# Fitting a helical minibinder to a DUF2155 protein

How does a helix grip a patch of protein that is both greasy and charged? On this DUF2155 domain-containing protein from a Paracoccaceae bacterium, strands present aromatic and aliphatic side chains right beside an acid and a base, with loops around the edge. A binder has to cover the nonpolar surface while accommodating the polar groups.

The target sequence: MRRLAYIFLTGLLLPGIAFSQASLQGDGAILRSLDTITGRVMDLAMEVGQSTEFKHFEITLEECRFLPENPVKFSYAYVTITDQRDQSALYSAWMISHSPALSAFEHPRFDFWLIRCTTLVPETSNGMEEN

Our starting minibinder, 84 residues long: SNEEEEEIVEEFKEEIEEIREKLENGEKEEAFEEAKELLNEVAEVKGLSREKRLELLDLIFKVVALFQPKEAIDILDQIAILMQ

The two are predicted to dock like this:
């Protein structure tokens, strides 16, 4: 009886709800690619923890974080990119939505940069998204 | 006034530059602790608009993210808490 009551109190006070703040952690991201030869632009919708193939690249979204004040301007994605042909690591860094020129992946043909984090979090955390 | 705000901004930018120099010199633990403390100072200082406050906090993240990308998550988490 006393151990069950202790477990119940510990359960209420457990830091077992280790959560990132919903308004800071995104579920995915939108990356934009530019084919520098053709000038074609394409958006890549990704989920955190997902790897996506694009041409000979494997692109992995490791994290996407955003600030609730202005989620589009203040989006931060940790991205890794490998060359599938030889498995070489090409990129492992934070992409920053308001500083794409400083953080973009640049390659002789294809450039990638972050547009924004995406989330399924209800609008009450930061109001409406602008598209 | 805008002049007073800009003086505060410039003082913080100098402190952020000191953190960058420590990171460049390999003093990672000291620089990271100073970055976290500086976040609190920026969040608490009077005389900054919310926009300038966010700009400085973001700059601290950028500096840490260049040298310690995995530790930079903690900076973002702290910024989100401080700006609630």
């Amino acid at each position: 009886m006393r151990r069950l009551a202790y477990i119940f109190l510990t359960g209420l006070l457990l830091p077992g709800i280790a959560f990132s703040q919903a308004s800071l952690q995104g579920d995915g991201a939108i990356l934009r690619s530019l084919d520098t030869i053709t000038g074609r632009v394409m958006d890549l919708a990704m989920e955190v923890g997902q790897s996506t193939e694009f041409k000979h690249f494997e692109i992995t979204l490791e994290e996407c974080r955003f600030l609730p004040e202005n989620p589009v301007k203040f989006s931060y994605a940790y991205v890794t990119i490998t060359d599938q042909r030889d498995q070489s690591a090409l990129y492992s860094a934070w992409m920053i939505s308001h500083s794409p020129a400083l953080s973009a992946f640049e390659h002789p043909r294809f450039d990638f940069w972050l547009i924004r984090c995406t989330t399924l979090v209800p609008e009450t955390s930061n109001g409406m998204e602008e598209n | 006034s805008n002049e007073e705000e800009e003086e505060i901004v410039e003082e913080f930018k100098e402190e952020i530059e000191e953190i960058r120099e420590k990171l460049e010199n390999g003093e990672k633990e000291e620089a990271f602790e100073e970055a976290k403390e500086l976040l609190n100072e920026v969040a608490e200082v009077k005389g900054l608009s919310r926009e300038k406050r966010l700009e400085l906090l973001d700059l601290i993240f950028k500096v840490v993210a260049l040298f310690q990308p995995k530790e930079a998550i903690d900076i973002l988490d702290q910024i989100a808490i401080l700006m609630q």

Every structure and outcome here comes from a prediction model, not a measurement, and real binding may differ.

The binder presents its third and fourth helices to the site. Each variant makes a pair of replacements in the running best, and they carry forward only if predicted binding improves.

## 1. Positions 70 and 80

We begin in helix 4, with glutamate in place of Lys70 and leucine in place of Ala80. The lysine grazes the target's Tyr78, and the alanine its Gln21 and Leu67. Computed binding goes down sharply, and the model cannot place the binder reliably. Either the charge reversal or the added bulk could be responsible.

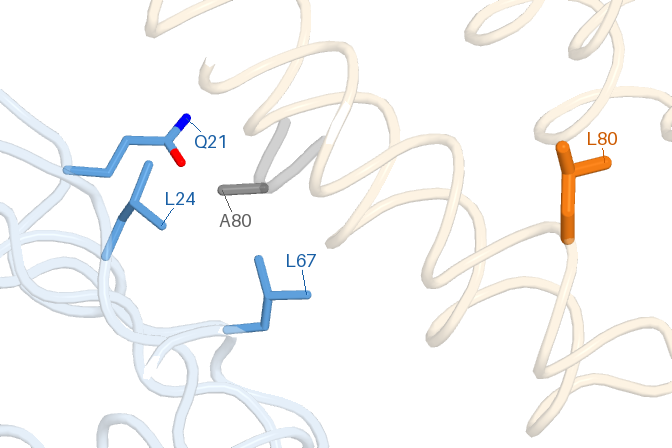
Leucine in place of Ala80, overlaid on the earlier pose near Gln21, Leu24 and Leu67, with the old side chain gray, the new one orange and target residues blue. Each close-up shows one of several predicted models, with close polar atoms joined by dashes; a bond that most other predictions lack is treated as absent in the text.

## 2. Positions 72 and 81

Still in helix 4, take phenylalanine in place of Ala72 and alanine in place of Ile81. Ala72 brushes the target's Trp94, while Ile81 has no regular target partner. Predicted binding is far weaker, with no dependable pose. Perhaps a ring cannot fit so close to the tryptophan.

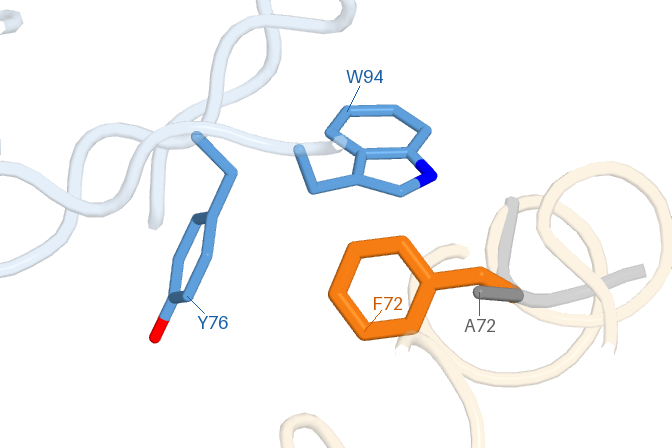
Phenylalanine in place of Ala72, overlaid on the earlier pose near the target's Tyr76 and Trp94.

## 3. Positions 54 and 58

In helix 3, we put histidine in place of both Leu54 and Asp58. The leucine rests on the target's Phe74, and the aspartate hydrogen-bonds to its Tyr76 and His98. The modelled interaction gets weaker.

His58 lies against all of those target rings and keeps the bond to Tyr76, but His54 only skims Phe74. Despite some new packing elsewhere, the binder's Leu76 leaves the target's Trp94. Lost nonpolar contact may outweigh the gains.

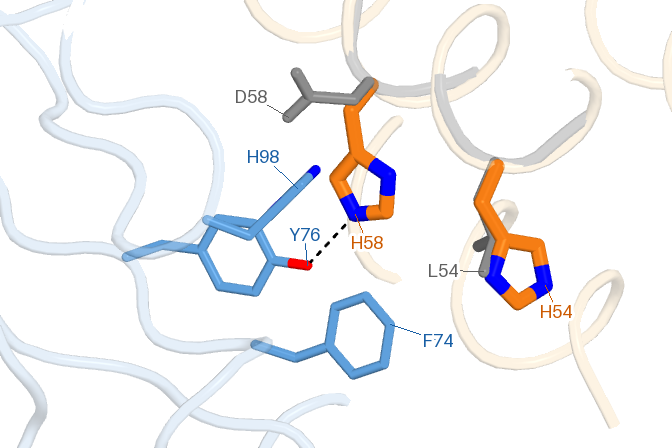
Histidines in place of Leu54 and Asp58 near the target's Phe74, Tyr76 and His98, with the old binder overlaid on the new pose.

## 4. Positions 73 and 81

Now consider lysine in place of Ile73 and valine in place of Ile81, both in helix 4. Ile73 sits against the target's Glu63 and Trp94; Ile81 makes no lasting target contact. Predicted affinity increases, and this variant becomes the running best.

The new lysine forms a salt bridge with the target's Glu63 and packs against its Trp94 and Arg65, despite the arginine's like charge. Lysine plausibly suits this boundary because it has a greasy stem and a charged tip. Val81, lightly touching the target's Gln21, may also contribute.

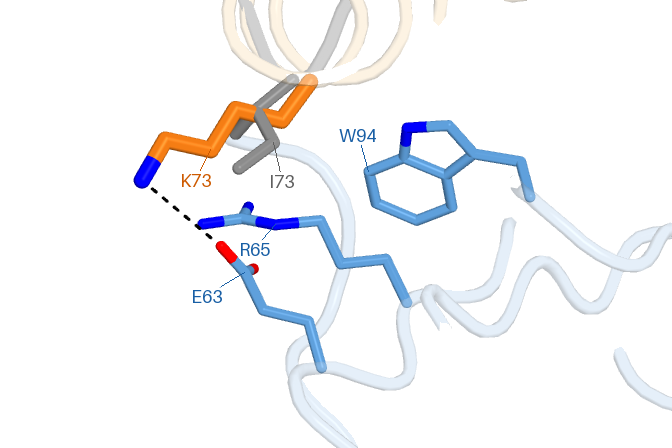
Lysine in place of Ile73, beside the target's Glu63, Arg65 and Trp94.

## 5. Positions 61 and 66

This variant has tyrosine in place of Phe61 and phenylalanine in place of Leu66, both in helix 3. Phe61 nestles against the target's Tyr76, Trp94 and Ile96, whereas Leu66 has no settled target contact. Predicted affinity decreases steeply, and no convincing complex emerges. Burying a hydroxyl without a partner is costly, which may matter here, though the second replacement clouds the picture.

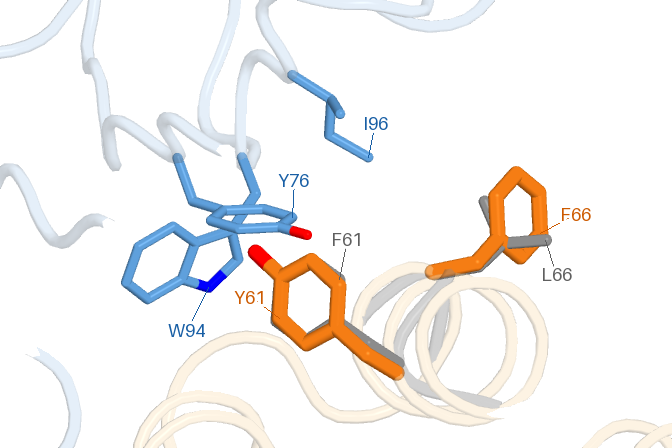
Tyrosine in place of Phe61 and phenylalanine in place of Leu66, overlaid on the earlier pose near the target's Tyr76, Trp94 and Ile96.

## 6. Positions 54 and 72

Next comes valine in place of Leu54, which lies on the target's Glu69 and Phe74, and threonine in place of Ala72, which grazes its Trp94. The modelled interaction gets much weaker, and the pose becomes uncertain. Both newcomers branch close to the backbone, a shape that helices tend to accommodate poorly.

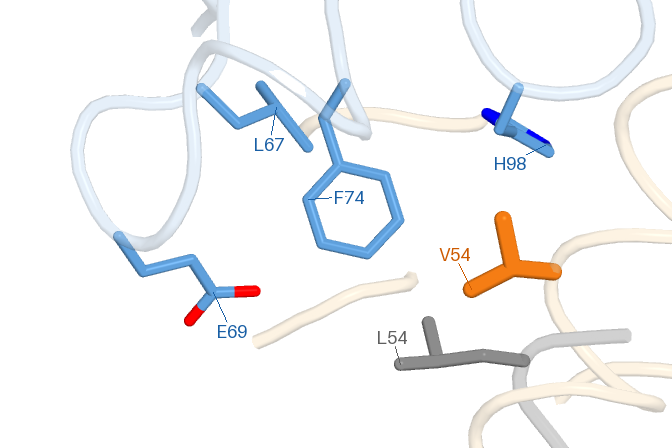
Valine in place of Leu54, near the target's Leu67, Glu69, Phe74 and His98.

## 7. Positions 69 and 77

In helix 4, we try isoleucine in place of Pro69 and methionine in place of Asp77. The proline packs against the target's Tyr78 and makes a backbone hydrogen bond to its Trp94. The aspartate touches the target's Ala22, hydrogen-bonds to its Ser23 and forms a salt bridge with its Arg65.

Computed binding goes down a long way, leaving no trustworthy pose. Methionine cannot reproduce that polar network, which may be part of the cost.

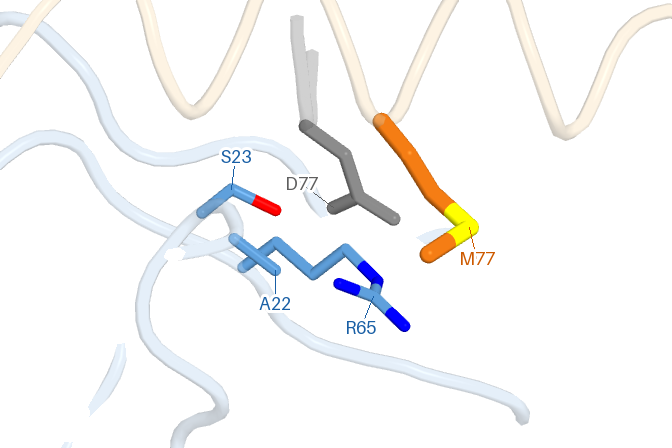
Methionine in place of Asp77, overlaid on the earlier pose near the target's Ala22, Ser23 and Arg65.

## 8. Positions 77 and 83

Suppose we put leucine in place of both Asp77, the partner of the target's Ser23 and Arg65, and Met83, which has no consistent target contact. Predicted binding is much weaker.

Leu77 merely brushes the target's Gln21 and Arg65, and Leu83 its Leu67. A salt bridge appears between the binder's Glu55 and the target's Lys73, but the aspartate's bonds are gone. Together with the previous variant, this suggests that position 77 needs a polar group.

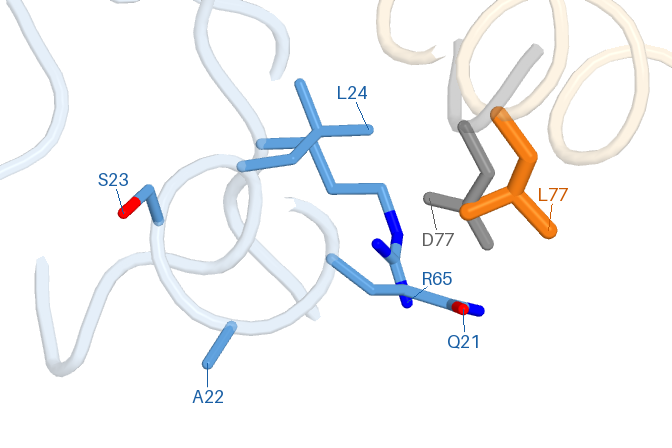
Leucine in place of Asp77, near the target's Gln21, Ser23 and Arg65.

## 9. Positions 70 and 80

Here we have tyrosine in place of Lys70, which skims the target's Tyr78, and isoleucine in place of Ala80, which now rests on its Ser23. Predicted affinity decreases.

Tyr70 settles against the target's Tyr78 and Ile80 against its Leu24, but the binder's Pro69 loses its own packing on Tyr78. The larger groups may be displacing a fit that already exists.

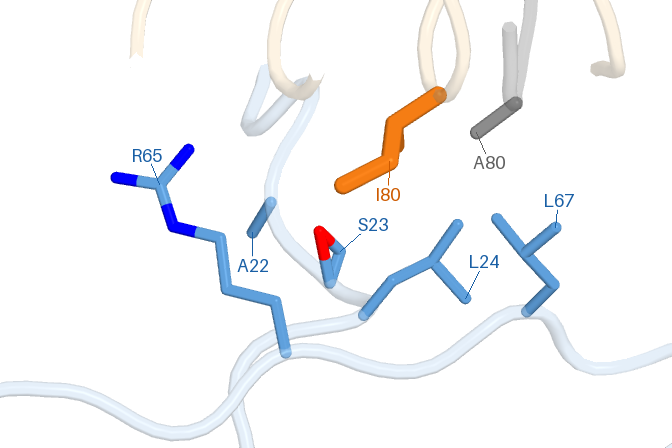
Isoleucine in place of Ala80, near the target's Ser23, Leu24, Arg65 and Leu67.

## 10. Positions 69 and 79

Take isoleucine in place of Pro69, the neighbour of the target's Tyr78 and Trp94, with methionine in place of Ile79, which sits on its Leu67. Computed binding goes down.

Met79 keeps that contact, and the binder's Leu66 and Gln68 pick up new ones. Ile69 retains the backbone bond to the target's Trp94 but no longer packs on its Tyr78. Proline's compact ring, which also suits the start of a helix, may simply fit better.

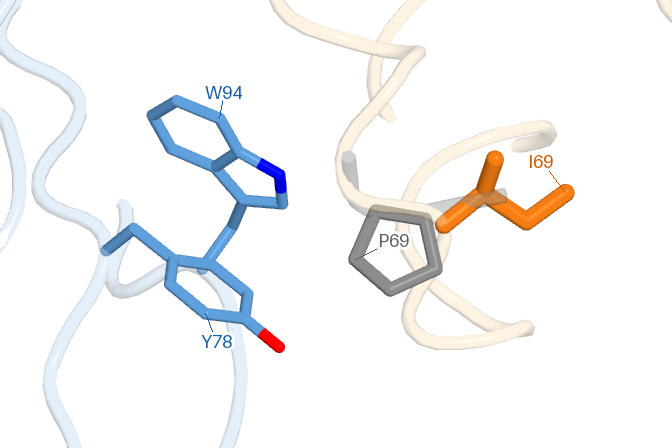
Isoleucine in place of Pro69, beside the target's Tyr78 and Trp94.

## 11. Positions 58 and 65

Back in helix 3, we put tyrosine in place of both Asp58 and Ala65. The aspartate hydrogen-bonds to the target's Tyr76 and His98, and the alanine lies against its Trp94. The modelled interaction gets stronger, giving us a new running best.

The pose shifts. Tyr58 keeps a hydrogen bond to the target's His98 and packs on both that residue and Leu102, while the binder's Tyr65 covers the target's Ala93 and Ser103. The binder's Phe61 also reaches Ser103, its Asp77 bonds to the target's Tyr76, and its Arg50 lets go of the target's Glu69. The likely benefit is wider coverage toward the target's helix at Leu102 and Ser103, though we cannot credit either tyrosine alone.

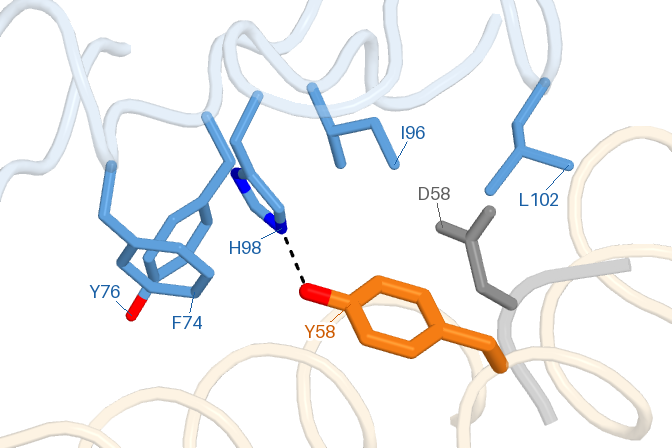
Tyrosine in place of Asp58, near the target's Phe74, Tyr76, Ile96, His98 and Leu102.

## 12. Positions 34 and 61

This variant pairs aspartate in place of Glu34, off the interface in helix 2, with tyrosine in place of Phe61, which now contacts the target's Trp94, Ile96 and Ser103. Predicted binding is far weaker, and the model finds no reliable arrangement. The hydroxyl is again a suspect, although aspartate could also unsettle helix 2.

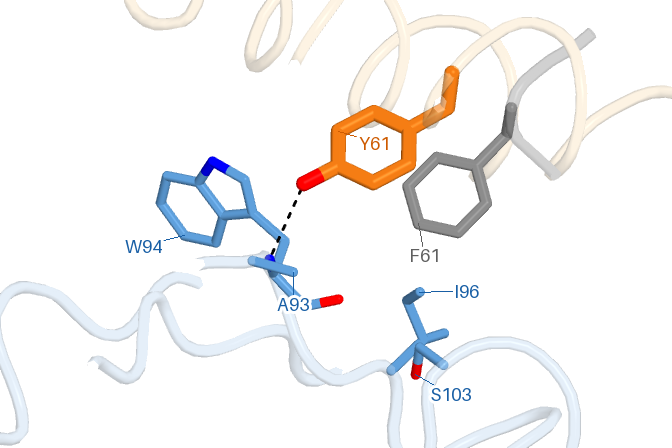
Tyrosine in place of Phe61, near the target's Ala93, Trp94, Ile96 and Ser103.

## 13. Positions 79 and 80

Consider methionine in place of Ile79 and isoleucine in place of Ala80. Both original residues now lie against the target's Phe74, and the alanine also meets its Leu67. Computed binding goes down heavily, with no credible pose. Every enlargement at position 80 has accompanied a loss, hinting at limited room, though Met79 has also appeared only in losing variants.

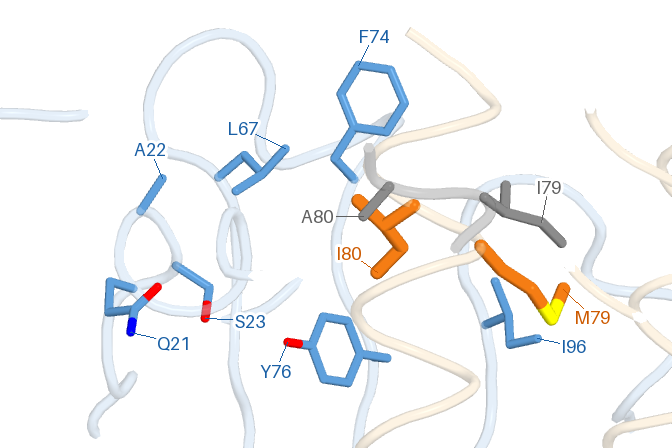
Methionine in place of Ile79 and isoleucine in place of Ala80, near the target's Leu67, Phe74 and Tyr76.

## 14. Positions 34 and 83

Now we try glutamine in place of Glu34, which has no regular target partner, and valine in place of Met83, which brushes the target's Leu67 and Lys73. Predicted affinity decreases greatly, and the binder's placement is uncertain. Such slight contacts do not explain so large a change.

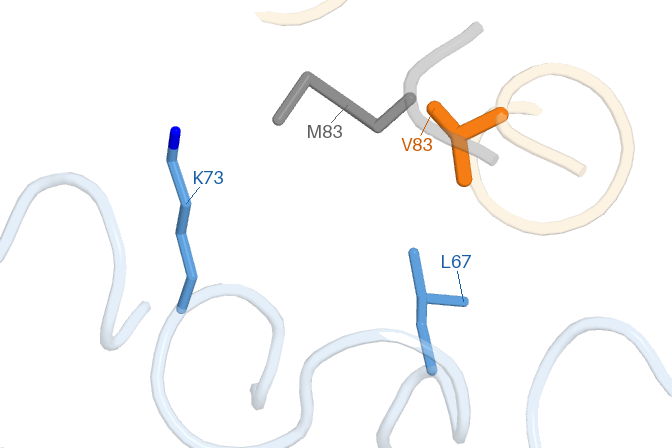
Valine in place of Met83, near the target's Leu67 and Lys73.

## 15. Positions 41 and 44

In helix 2, take alanine in place of Glu41 and arginine in place of Glu44. Neither glutamate holds a contact with the target. The modelled interaction gets far weaker, and no dependable pose remains. The interface offers no explanation, though the binder's altered charge might matter.

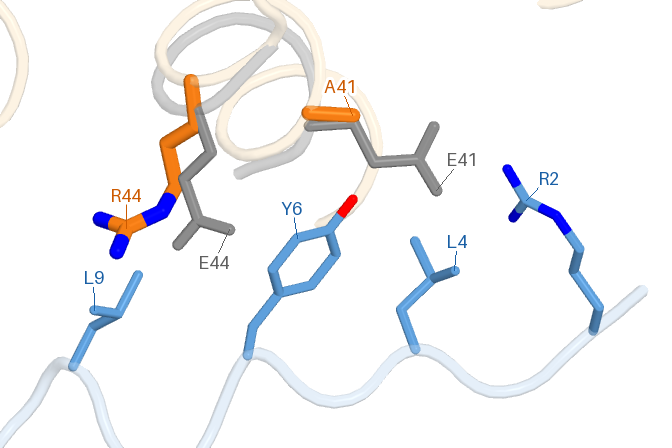
Alanine in place of Glu41 and arginine in place of Glu44, overlaid on the earlier pose with the target's Arg2, Leu4, Tyr6 and Leu9.

## 16. Positions 23 and 58

Next is isoleucine in place of Leu23, off the interface in helix 1, and leucine in place of Tyr58, which bonds to the target's His98 and packs on its His98 and Leu102. Computed binding goes up, and both replacements enter the running best.

Ile23 stays clear of the target, and Leu58 only grazes its Ile96, His98 and Leu102. Elsewhere, though, the binder's Phe61 gains the target's Leu102, its Leu76 gains the target's Phe74, and its Met83 gains the target's Lys73. Perhaps leucine lets the surrounding residues settle closer, although Ile23 could act through the fold.

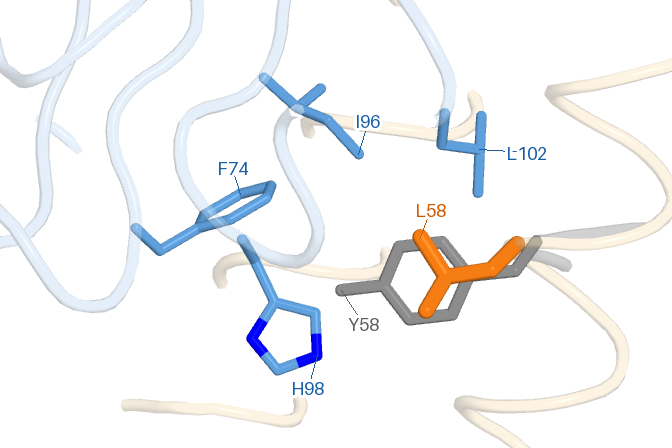
Leucine in place of Tyr58, near the target's Phe74, Ile96, His98 and Leu102.

## 17. Positions 61 and 66

On this background, we put tyrosine in place of Phe61 and phenylalanine in place of Leu66. Phe61 sits among the target's Trp94, Ile96, Leu102 and Ser103, and Leu66 skims its Tyr91 and Ala93. Predicted binding is much weaker.

Tyr61 holds only the target's Ile96, and Phe66 finds no steady partner. Some salt bridges form, but the binder's Pro69 loses both its packing and its backbone bond. The nonpolar centre appears to be unseated, and the charge pairs seem not to compensate.

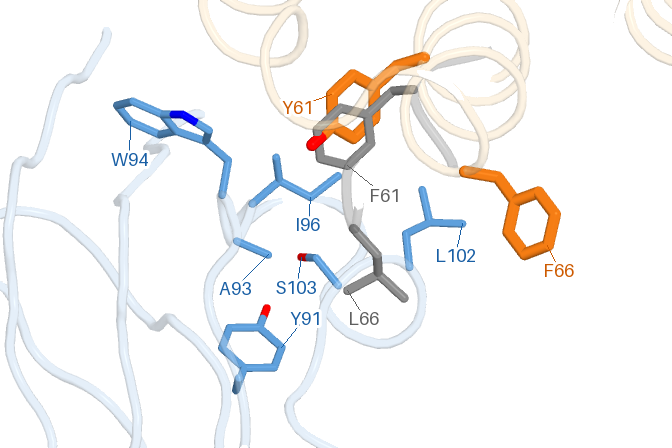
Tyrosine in place of Phe61 and phenylalanine in place of Leu66, near the target's Tyr91, Trp94, Ile96 and Leu102.

## 18. Positions 65 and 83

Here is threonine in place of Tyr65, which covers the target's Ala93 and Ser103, and glutamate in place of Met83, which now packs on its Lys73, Phe74 and His98. Predicted affinity decreases sharply, without a convincing pose. Threonine probably lacks the ring's reach, and glutamate brings a charge to a spot that methionine was covering.

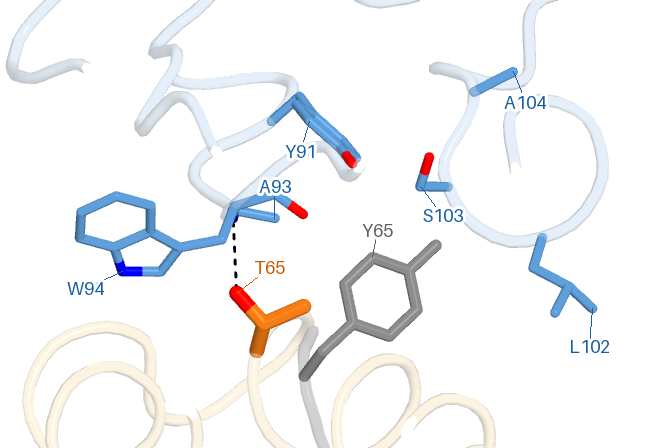
Threonine in place of Tyr65, near the target's Ala93, Trp94, Leu102 and Ser103.

## 19. Positions 9 and 66

Take alanine in place of Val9, off the interface in helix 1, and phenylalanine in place of Leu66, which lightly touches the target's Tyr91 and Ala93. The modelled interaction gets much weaker.

Phe66 packs against the target's Ala93 and Ser103, and other contacts appear too. However, the binder's Phe61 loses the target's Leu102, and its Met83 loses the target's Lys73 and Phe74. The ring may disturb the fit, or Ala9 may loosen the fold.

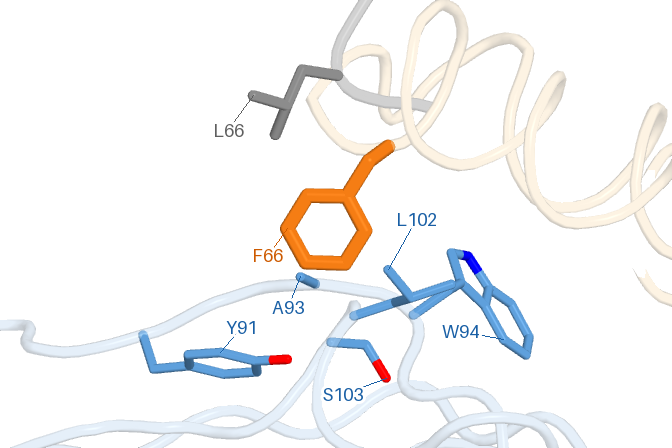
Phenylalanine in place of Leu66, near the target's Tyr91, Ala93 and Ser103, with the old binder overlaid on the new pose.

## What this target wants

The best design overall is variant 16, which carries Ile23, Leu58, Tyr65, Lys73 and Val81. Its predicted binding is far stronger than at the start, and its interface is modelled with confidence.

Its sequence: SNEEEEEIVEEFKEEIEEIREKIENGEKEEAFEEAKELLNEVAEVKGLSREKRLELLLLIFKVVYLFQPKEAKDILDQIAVLMQ

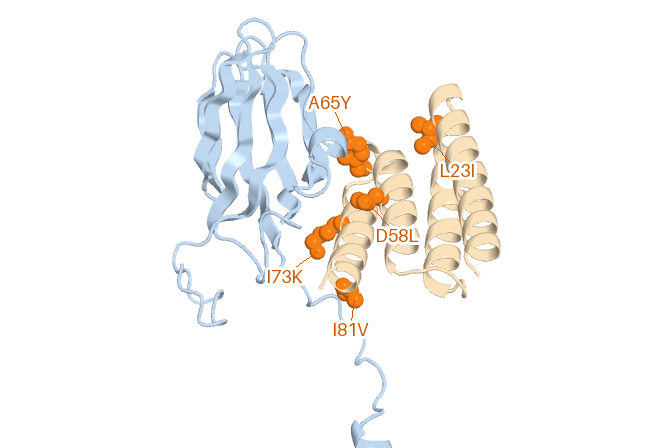
The final complex, with the target pale blue, the binder pale orange and the side chains that differ from the start as orange spheres.

Because replacements come in pairs, the lessons about single positions are inferences. The predictions favor a nonpolar centre, with phenylalanine at binder position 61 and leucine at 76 covering the target's Trp94 and Ile96. They favor a large ring at 65, reaching the target's Ala93 and Ser103, and a modest nonpolar side chain at 58. The binder's Lys62 adds a hydrogen bond to the backbone of the target's Leu102.

Along helix 4, they favor proline at 69 against the target's Tyr78, and aspartate at 77, which ends up bonded to the target's Tyr76. Lysine suits position 73, where it lies on the target's Trp94, although its salt bridge is absent from the final model. The binder's Ile79, Ala80 and Met83 gather around the target's Phe74.

The predictions disfavor variants with a hydroxyl on the ring at 61, phenylalanine at 66, extra bulk at 72 or 80, a greasy residue at 77, or changes to Leu54, Pro69 or Met83. Even replacing the glutamates of helix 2, off the interface, accompanies large computed losses. Above all, the predictions favor keeping the central packing intact over adding contacts at its edge.